# Designing a minibinder for the Ferriphaselus tail assembly chaperone

The target is a tail assembly chaperone from Ferriphaselus, possibly a single domain of it.

Target sequence: MINGKTITLSGREFVAPPVNWATFKQFKVEFAQIQQGTWTPDFDVMGSIILQALQRNYPELTEAELGKLLDIANIGIAFSAVMNASGFEDRAPGEAPAAVSPSTGTN

Starting binder sequence: NPPPHSNFPQGLAVRAIVREFKPKGPEALDEAVRAFARGVPQAGLTEEQFRAIIAELERNGVSPEVIEEVRRAFEAQ

In silico complex, binder last:
């Protein structure tokens, strides 16, 4: 069991771990866009990131099951928990934007 | 493209709500924002994040009544 933030989705408790490298690579463009503030948010992408993180601790959790547990009221909370656990803190508006790549990059 | 003030996770959720429900009409958008408001007491929003969310909702024509519901939910956290 990977440590993370405890969340409750439609009455079920989960420990939300960080995303792994595979998930980060899959959504590399989206994570870069989030850091730059240019991402056009998409519920399907948010749901996929949440699912892949939760599946690290709950390998039998299916997309269909999570789809019944997530709703408009809780999807932001779930996404925040996963992002915070992954080192993407909730940043206040007006924090310095990432004008250049903030992590190790290759040309 | 809007400024990056809504690039935190709850702000992204609000922007996704607007993208999905605004084309369906103002009542659909208001109802979706009411649903979002039910989660706000558990969201752990900072005051700056709350203000960014309110600005996004106002910019997109959410009714003042529903915006007040979000404000009350924030005050309850």
């Amino acid at each position: 069991m990977i440590n993370g933030k405890t969340i409750t989705l439609s009455g079920r408790e989960f420990v939300a771990p960080p995303v792994n490298w595979a998930t980060f690579k899959q959504f590399k463009v989206e994570f870069a866009q989030i850091q730059q503030g240019t991402w056009t948010p998409d519920f399907d992408v948010m749901g996929s990131i949440i699912l892949q993180a939760l599946q690290r601790n709950y390998p039998e959790l299916t997309e269909a099951e999570l789809g019944k547990l997530l709703d408009i009221a809780n999807i932001g909370i779930a996404f925040s928990a996963v992002m915070n656990a992954s080192g993407f803190e909730d940043r206040a508006p007006g924090e310095a934007p990432a004008a250049v790549s903030p992590s190790t990059g290759t040309n | 493209n809007p400024p990056p003030h809504s690039n935190f996770p709850q702000g992204l959720a609000v922007r996704a709500i607007v993208r999905e429900f605004k084309p369906k009409g103002p009542e659909a958008l208001d109802e979706a924002v009411r649903a979002f408001a039910r989660g706000v007491p558990q969201a752990g929003l900072t005051e700056e994040q709350f203000r960014a969310i309110i600005a996004e909702l106002e910019r997109n024509g959410v009714s003042p009544e529903v915006i007040e519901e979000v404000r009350r939910a924030f005050e309850a956290q």

All structures and binding effects here come from computation rather than measurement.

## L12E+E48Q

Under L12E+E48Q, predicted binding is far worse than for the starting binder, which remains the running best. The variant has no reliable pose. Binder L12, in helix 1, had nestled against target I34, W39 and P41, while E48, in helix 3, lay against target P93. Placing a charge in that hydrophobic patch is the likelier cause, although the swaps are not separated.

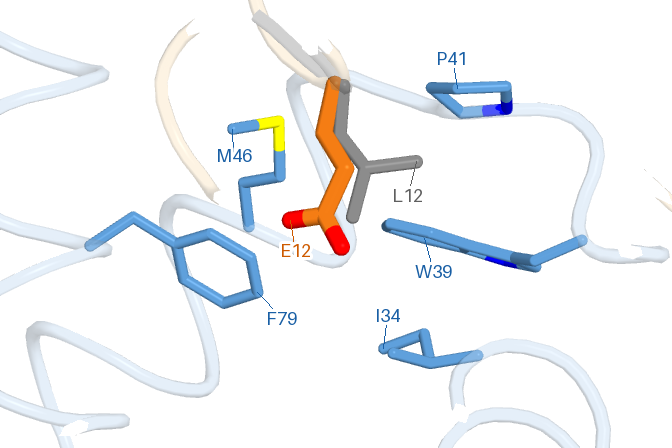
L12E laid onto the earlier pose near target I34, W39 and P41, with the old side chain gray, the new one orange and target residues blue. Throughout, dashed lines are the polar contacts of just the one model drawn; the text goes by what most predictions agree on, which may be fewer bonds.

## R19H+A32V

The predicted affinity of the R19H+A32V variant comes out behind the running best. In helix 1, R19 lay along target T40 and hydrogen-bonded to the backbone of target P41; the shorter histidine keeps neither contact. V32, in helix 2, gains a hold on target I72, but binder F21 loses its own. Either change could contribute, and both swaps are dropped.

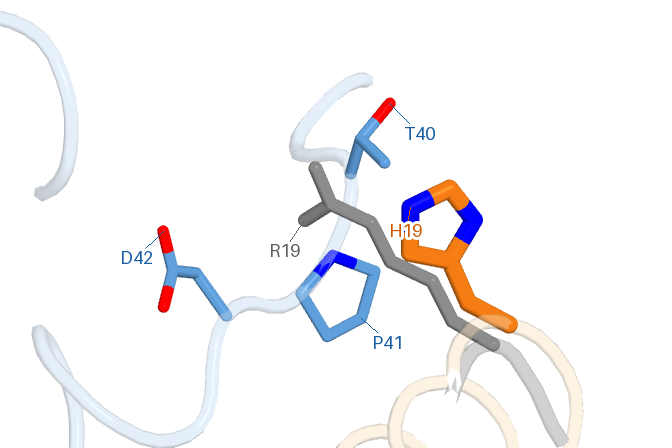
R19H beside target T40, P41 and D42.

## F8Q+A13Y+E20W+F21L

The modelled affinity of F8Q+A13Y+E20W+F21L is far lower than that of the running best, and no dependable pose emerges. Binder F8, in the opening loop, had skirted target D90, R91 and P93. In helix 1, E20 rested on target F43, F21 on I72, and A13 lay just short of F43, M46 and G76. Tyrosine may overfill that last space, but blame cannot be assigned among the swaps.

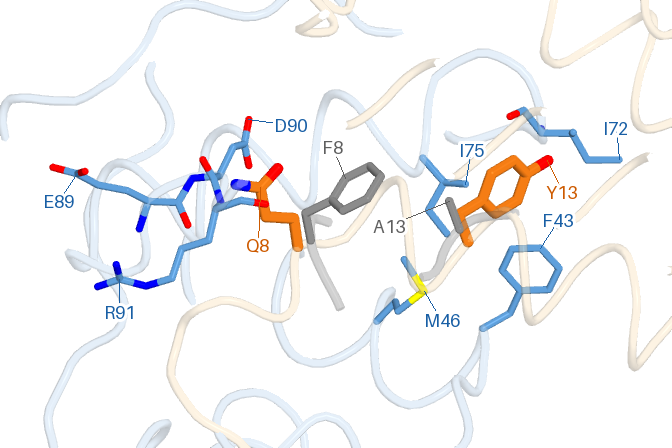
A13Y and F8Q laid onto the earlier pose, with target F43, M46, I72 and D90.

## F36Y+Q42W+E48K+A52Y

Following F36Y+Q42W+E48K+A52Y, the complex shows greatly impaired predicted binding. Binder Y36, in helix 2, meets target I72 and A73 more fully, but W42 in that helix and K48 and Y52 in helix 3 find no lasting partner. The pose shifts, and despite some new contacts, binder Q10 leaves target G76, F21 leaves I72 and position 48 leaves P93. The added bulk may reseat the binder unfavorably. The starting binder stays.

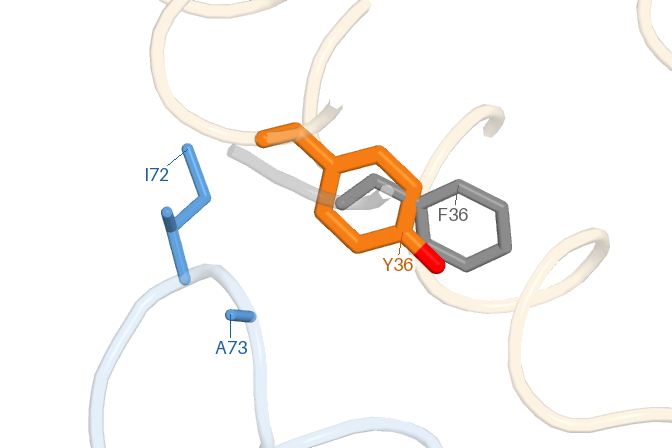
F36Y beside target I72 and A73.

## S6A+R19E

What S6A+R19E produces is tighter predicted binding, and this design becomes the running best. Binder position 6, in the opening loop, has no steady partner before or after. E19 only grazes target T40 and P41, giving up arginine's hydrogen bond, while binder A16 gains contact with target M46. Helix 1 may sit more snugly, but neither swap can be credited alone.

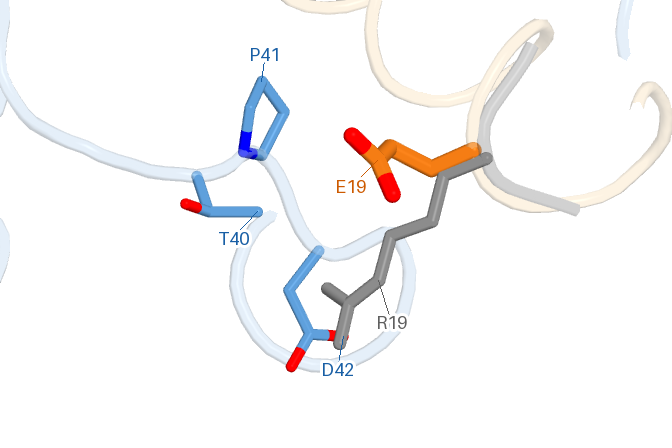
R19E beside target T40, P41 and D42.

## P9Q

Against the target, the P9Q form is predicted to perform about on a par with the running best. Glutamine, in helix 1, preserves proline's contacts with target F79, S80 and M83. It also hydrogen-bonds to the backbone of target F88 and, through its own backbone, to D90. However, binder A16 loses target M46. New hydrogen bonds must repay the cost of displacing water, which may explain the lack of gain. Proline stays.

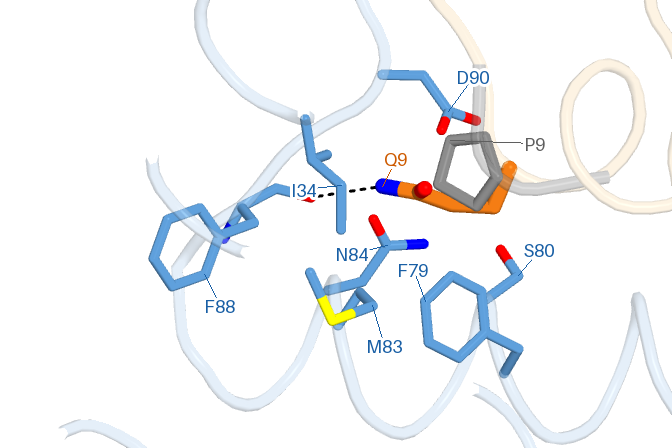
P9Q among target F79, S80, M83, F88 and D90.

## A16E

Under A16E, predicted binding is far worse, with no trustworthy pose. Binder A16, in helix 1, fits against target P41, F43 and M46. Glutamate brings both bulk and charge to this nonpolar site, and either could disrupt it. Alanine stays.

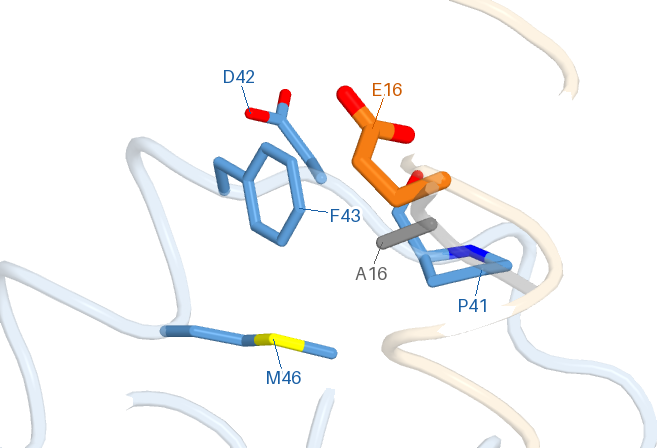
A16E with target P41, D42, F43 and M46.

## F8Y+E19S+A35M+R38L

The computed affinity of F8Y+E19S+A35M+R38L comes out far behind the running best. Binder position 8 trades contact with target P93 for a hydrogen bond from its backbone to D90, and S19 no longer reaches T40 or P41. In helix 2, M35 touches target I72 as alanine did, and L38 remains marginal to A73. Binder A16 again loses target M46, but these modest changes do not clearly explain so large a drop. None of the swaps is kept.

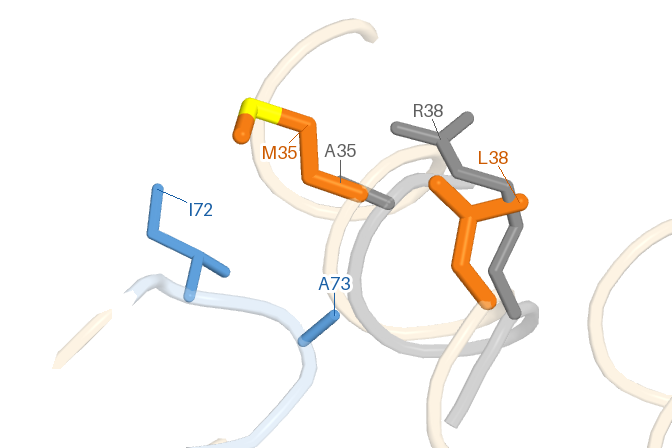
A35M and R38L near target I72 and A73.

## E19D

The E19D variant's predicted affinity is about the same as that of the running best. Both acidic side chains merely brush target T40 and P41, so shortening this one probably removes little of value. Glutamate is retained.

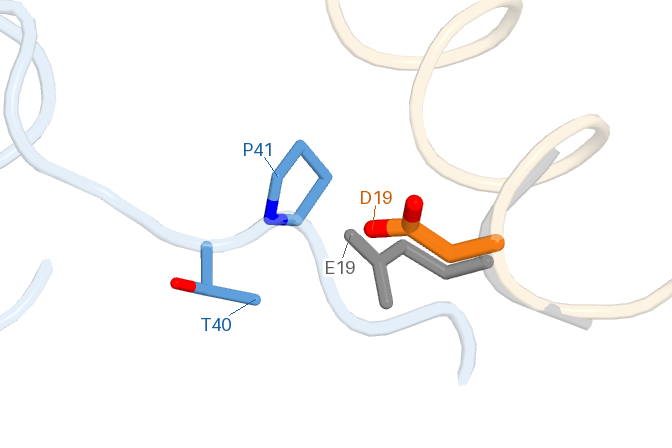
E19D beside target T40 and P41.

## A16I

Following A16I, the complex shows severely impaired predicted binding and no longer has a convincing pose. Isoleucine is hydrophobic, like the target's P41, F43 and M46 around binder position 16, but it branches close to the backbone. Together with A16E, this suggests that the site is limited by space, whatever the charge. Alanine again stays.

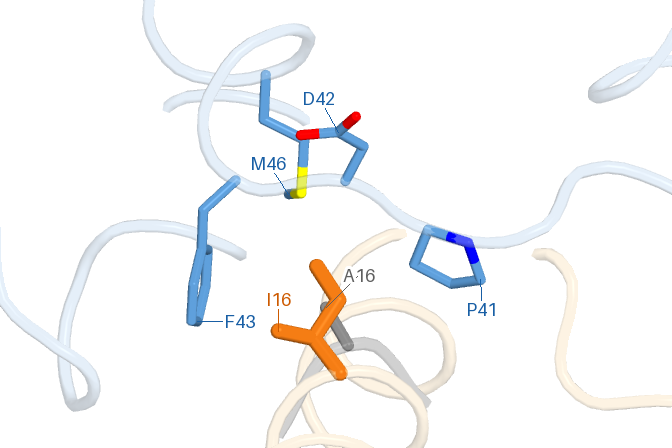
A16I with target P41, D42, F43 and M46.

## Q49E

What Q49E yields is tighter predicted binding, making it the new running best. Binder Q49, in helix 3, only grazed target D90, and glutamate has no steady target contact. The contacts do not explain the gain.

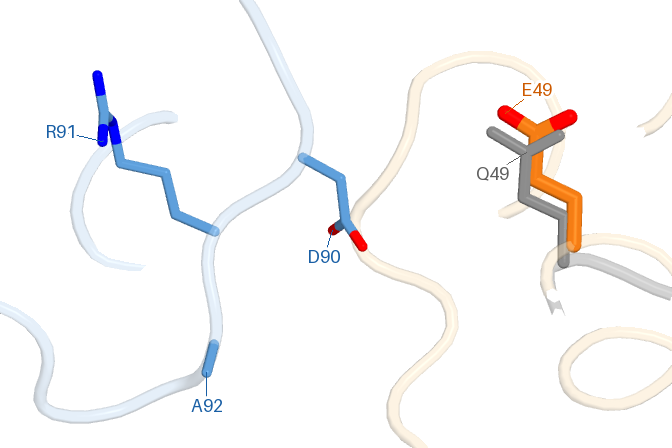
Q49E near target D90, R91 and A92.

## A13D+A32V

Against the target, the A13D+A32V form is predicted to perform far worse than the running best, without a credible pose. Binder A13 had sat close to target F43, M46 and G76, and A32 close to I72. The earlier design containing A32V kept its pose, so suspicion falls on aspartate, whose charge would be costly to bury. Both alanines stay.

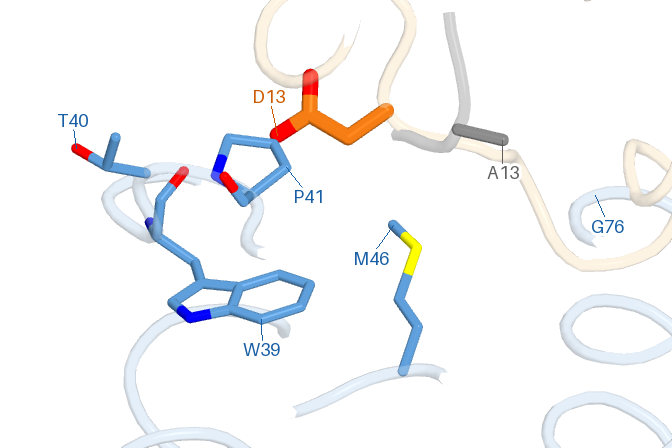
A13D laid onto the earlier pose, with target W39, P41, M46 and G76.

## E19R+F50L

Under E19R+F50L, predicted binding is far worse. Binder R19 keeps the contact E19 now makes with target T40 and adds a salt bridge to D42. Yet the pose shifts: binder P9 leaves target F79 and M83 for I77, and binder F8 leaves D90. Position 50, in helix 3, has no steady target contact either way, so its phenylalanine may support the binder's own fold. The salt bridge does not rescue the pair, which is dropped.

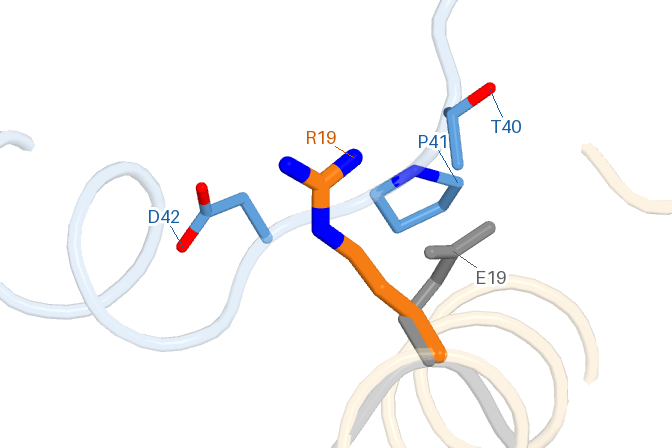
E19R near target T40, P41 and D42, with the old binder laid onto the new pose.

## P3L+E49Q

The predicted affinity of P3L+E49Q comes out roughly even with the running best, which is retained. Binder position 3, in the opening loop, stays clear of the target, while Q49 lightly touches target D90 and R91. Undoing Q49E might be expected to cost something. P3L may compensate, or the preference at position 49 may depend on context.

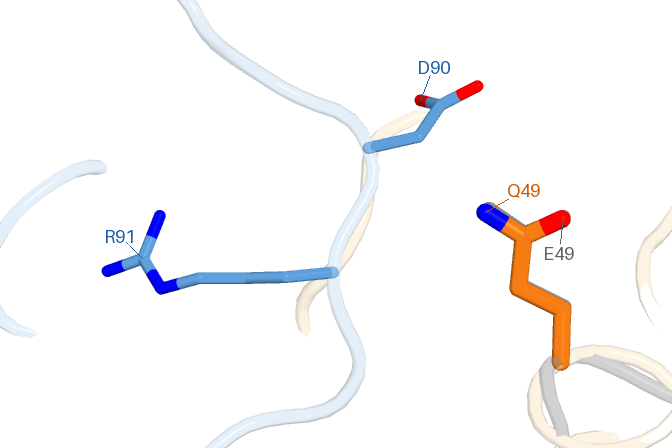
E49Q near target D90 and R91, with the old binder laid onto the new pose.

## P3L+Q10M+E19R+F36W

The modelled affinity of P3L+Q10M+E19R+F36W is higher than that of the running best, and all four swaps are carried forward. In helix 1, Q10 had touched target G76 and S80. M10 lies against G76 and I77 and hydrogen-bonds through its backbone to S80; its flexible, nonpolar side chain plausibly suits this surface. Binder R19 regains its hydrogen bond to the backbone of target P41. L3 remains free and W36 only skims target I72 and A73.

No single swap is isolated. Still, arginine's presence here points toward F50L as the trouble in E19R+F50L.

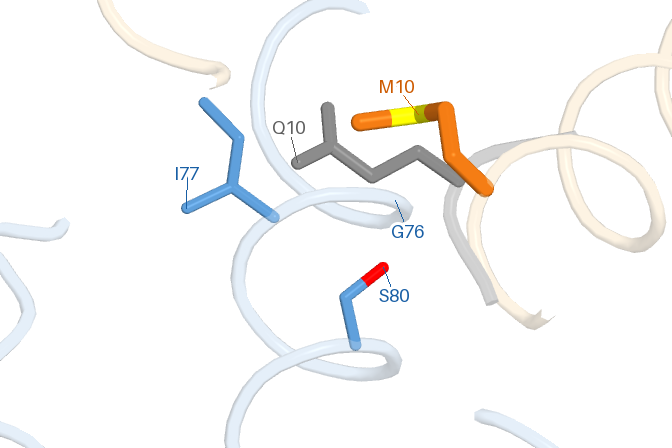
Q10M with target G76, I77 and S80.

## H5S+A16L+F21Y+W36F

Following H5S+A16L+F21Y+W36F, the complex shows much poorer predicted binding. Binder S5, in the loop, and F36 remain peripheral, and Y21 keeps phenylalanine's contact with target I72. L16 touches target D42 as well as P41, F43 and M46. Meanwhile, binder I17 loses target F43, binder A43 loses I77, and M10 loses its hydrogen bond to S80. Leucine may wedge helix 1 away, consistent with the other enlargements at position 16, though it is not tested alone. The running best stands.

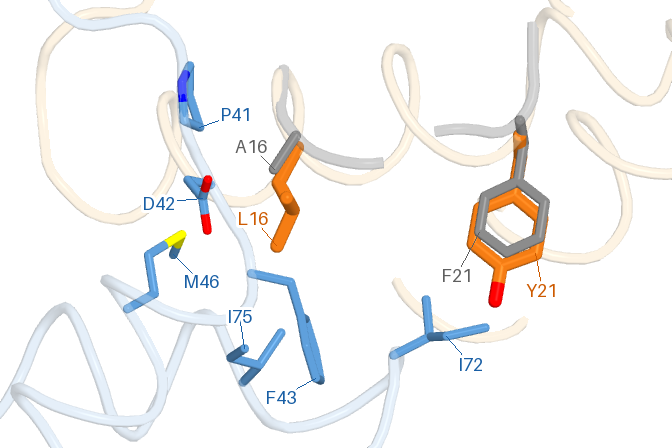
A16L and F21Y with target P41, D42, F43, M46 and I72.

## P4R

What P4R produces is essentially unaltered predicted binding. Neither side chain at this binder loop position engages the target, and the loss of binder E48's contact with target A92 seems to matter little. The swap is not kept.

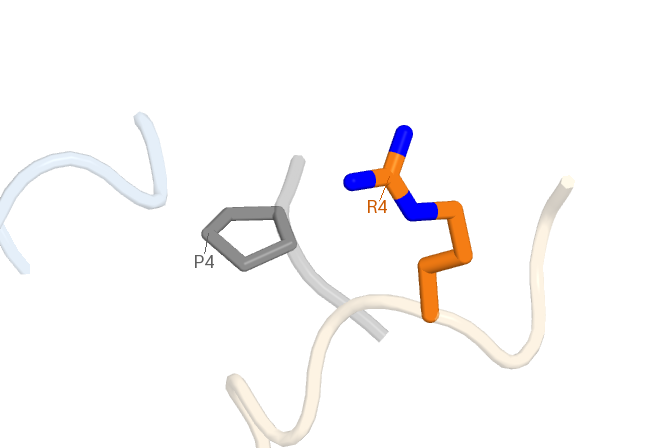
P4R with the old binder laid onto the new pose and no target residue near enough to draw.

## The final design

The overall best is the P3L+Q10M+E19R+F36W design. Relative to the start it carries P3L+S6A+Q10M+F36W+Q49E, with position 19 back to arginine. Its predicted binding is far better than the starting binder's, and its modelled interface is confident.

Final binder sequence: NPLPHANFPMGLAVRAIVREFKPKGPEALDEAVRAWARGVPQAGLTEEEFRAIIAELERNGVSPEVIEEVRRAFEAQ

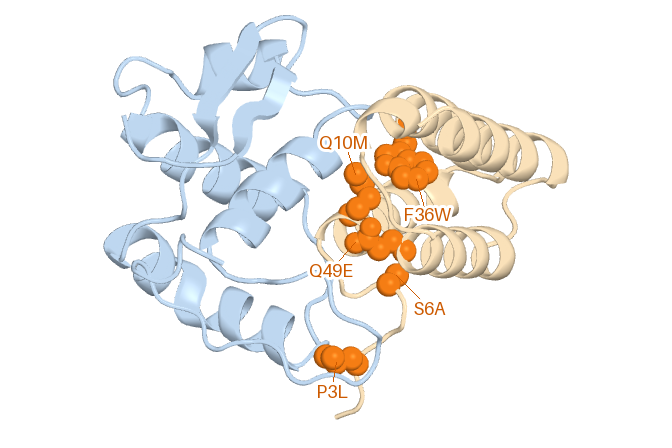
The final complex, with the target pale blue, the binder pale orange and side chains that differ from the start as orange spheres.

## What this target wants from a binder

The predictions favor a largely nonpolar face on binder helix 1. P9 meets target F79, S80 and M83, with glutamine also tolerated. M10 covers target G76 and I77, and L12 sits among I34, W39, P41 and F79. Binder I17 and F21 supply hydrophobic contact with target I72, while I17 and E20 touch F43. Alanine is favored at binder position 16, against target P41, F43 and M46, and probably at position 13.

At the edge, binder R15 and R19 hydrogen-bond to the backbones of target W39 and P41, although position 19 also accepts acidic residues. Binder E48 rests against target A92 and P93. E49 is favored for unclear reasons, since it ends up near the like charge of target D90. Binder loop positions 3 and 4 appear permissive.

The predictions argue most directly against enlarging binder A16. Less certainly, because those swaps came with others, they disfavor charge at position 12, charge or bulk at 13, and replacing F50. An added hydrogen bond or salt bridge is no guarantee of better predicted binding, particularly when helix 1 loses nonpolar contacts along the way.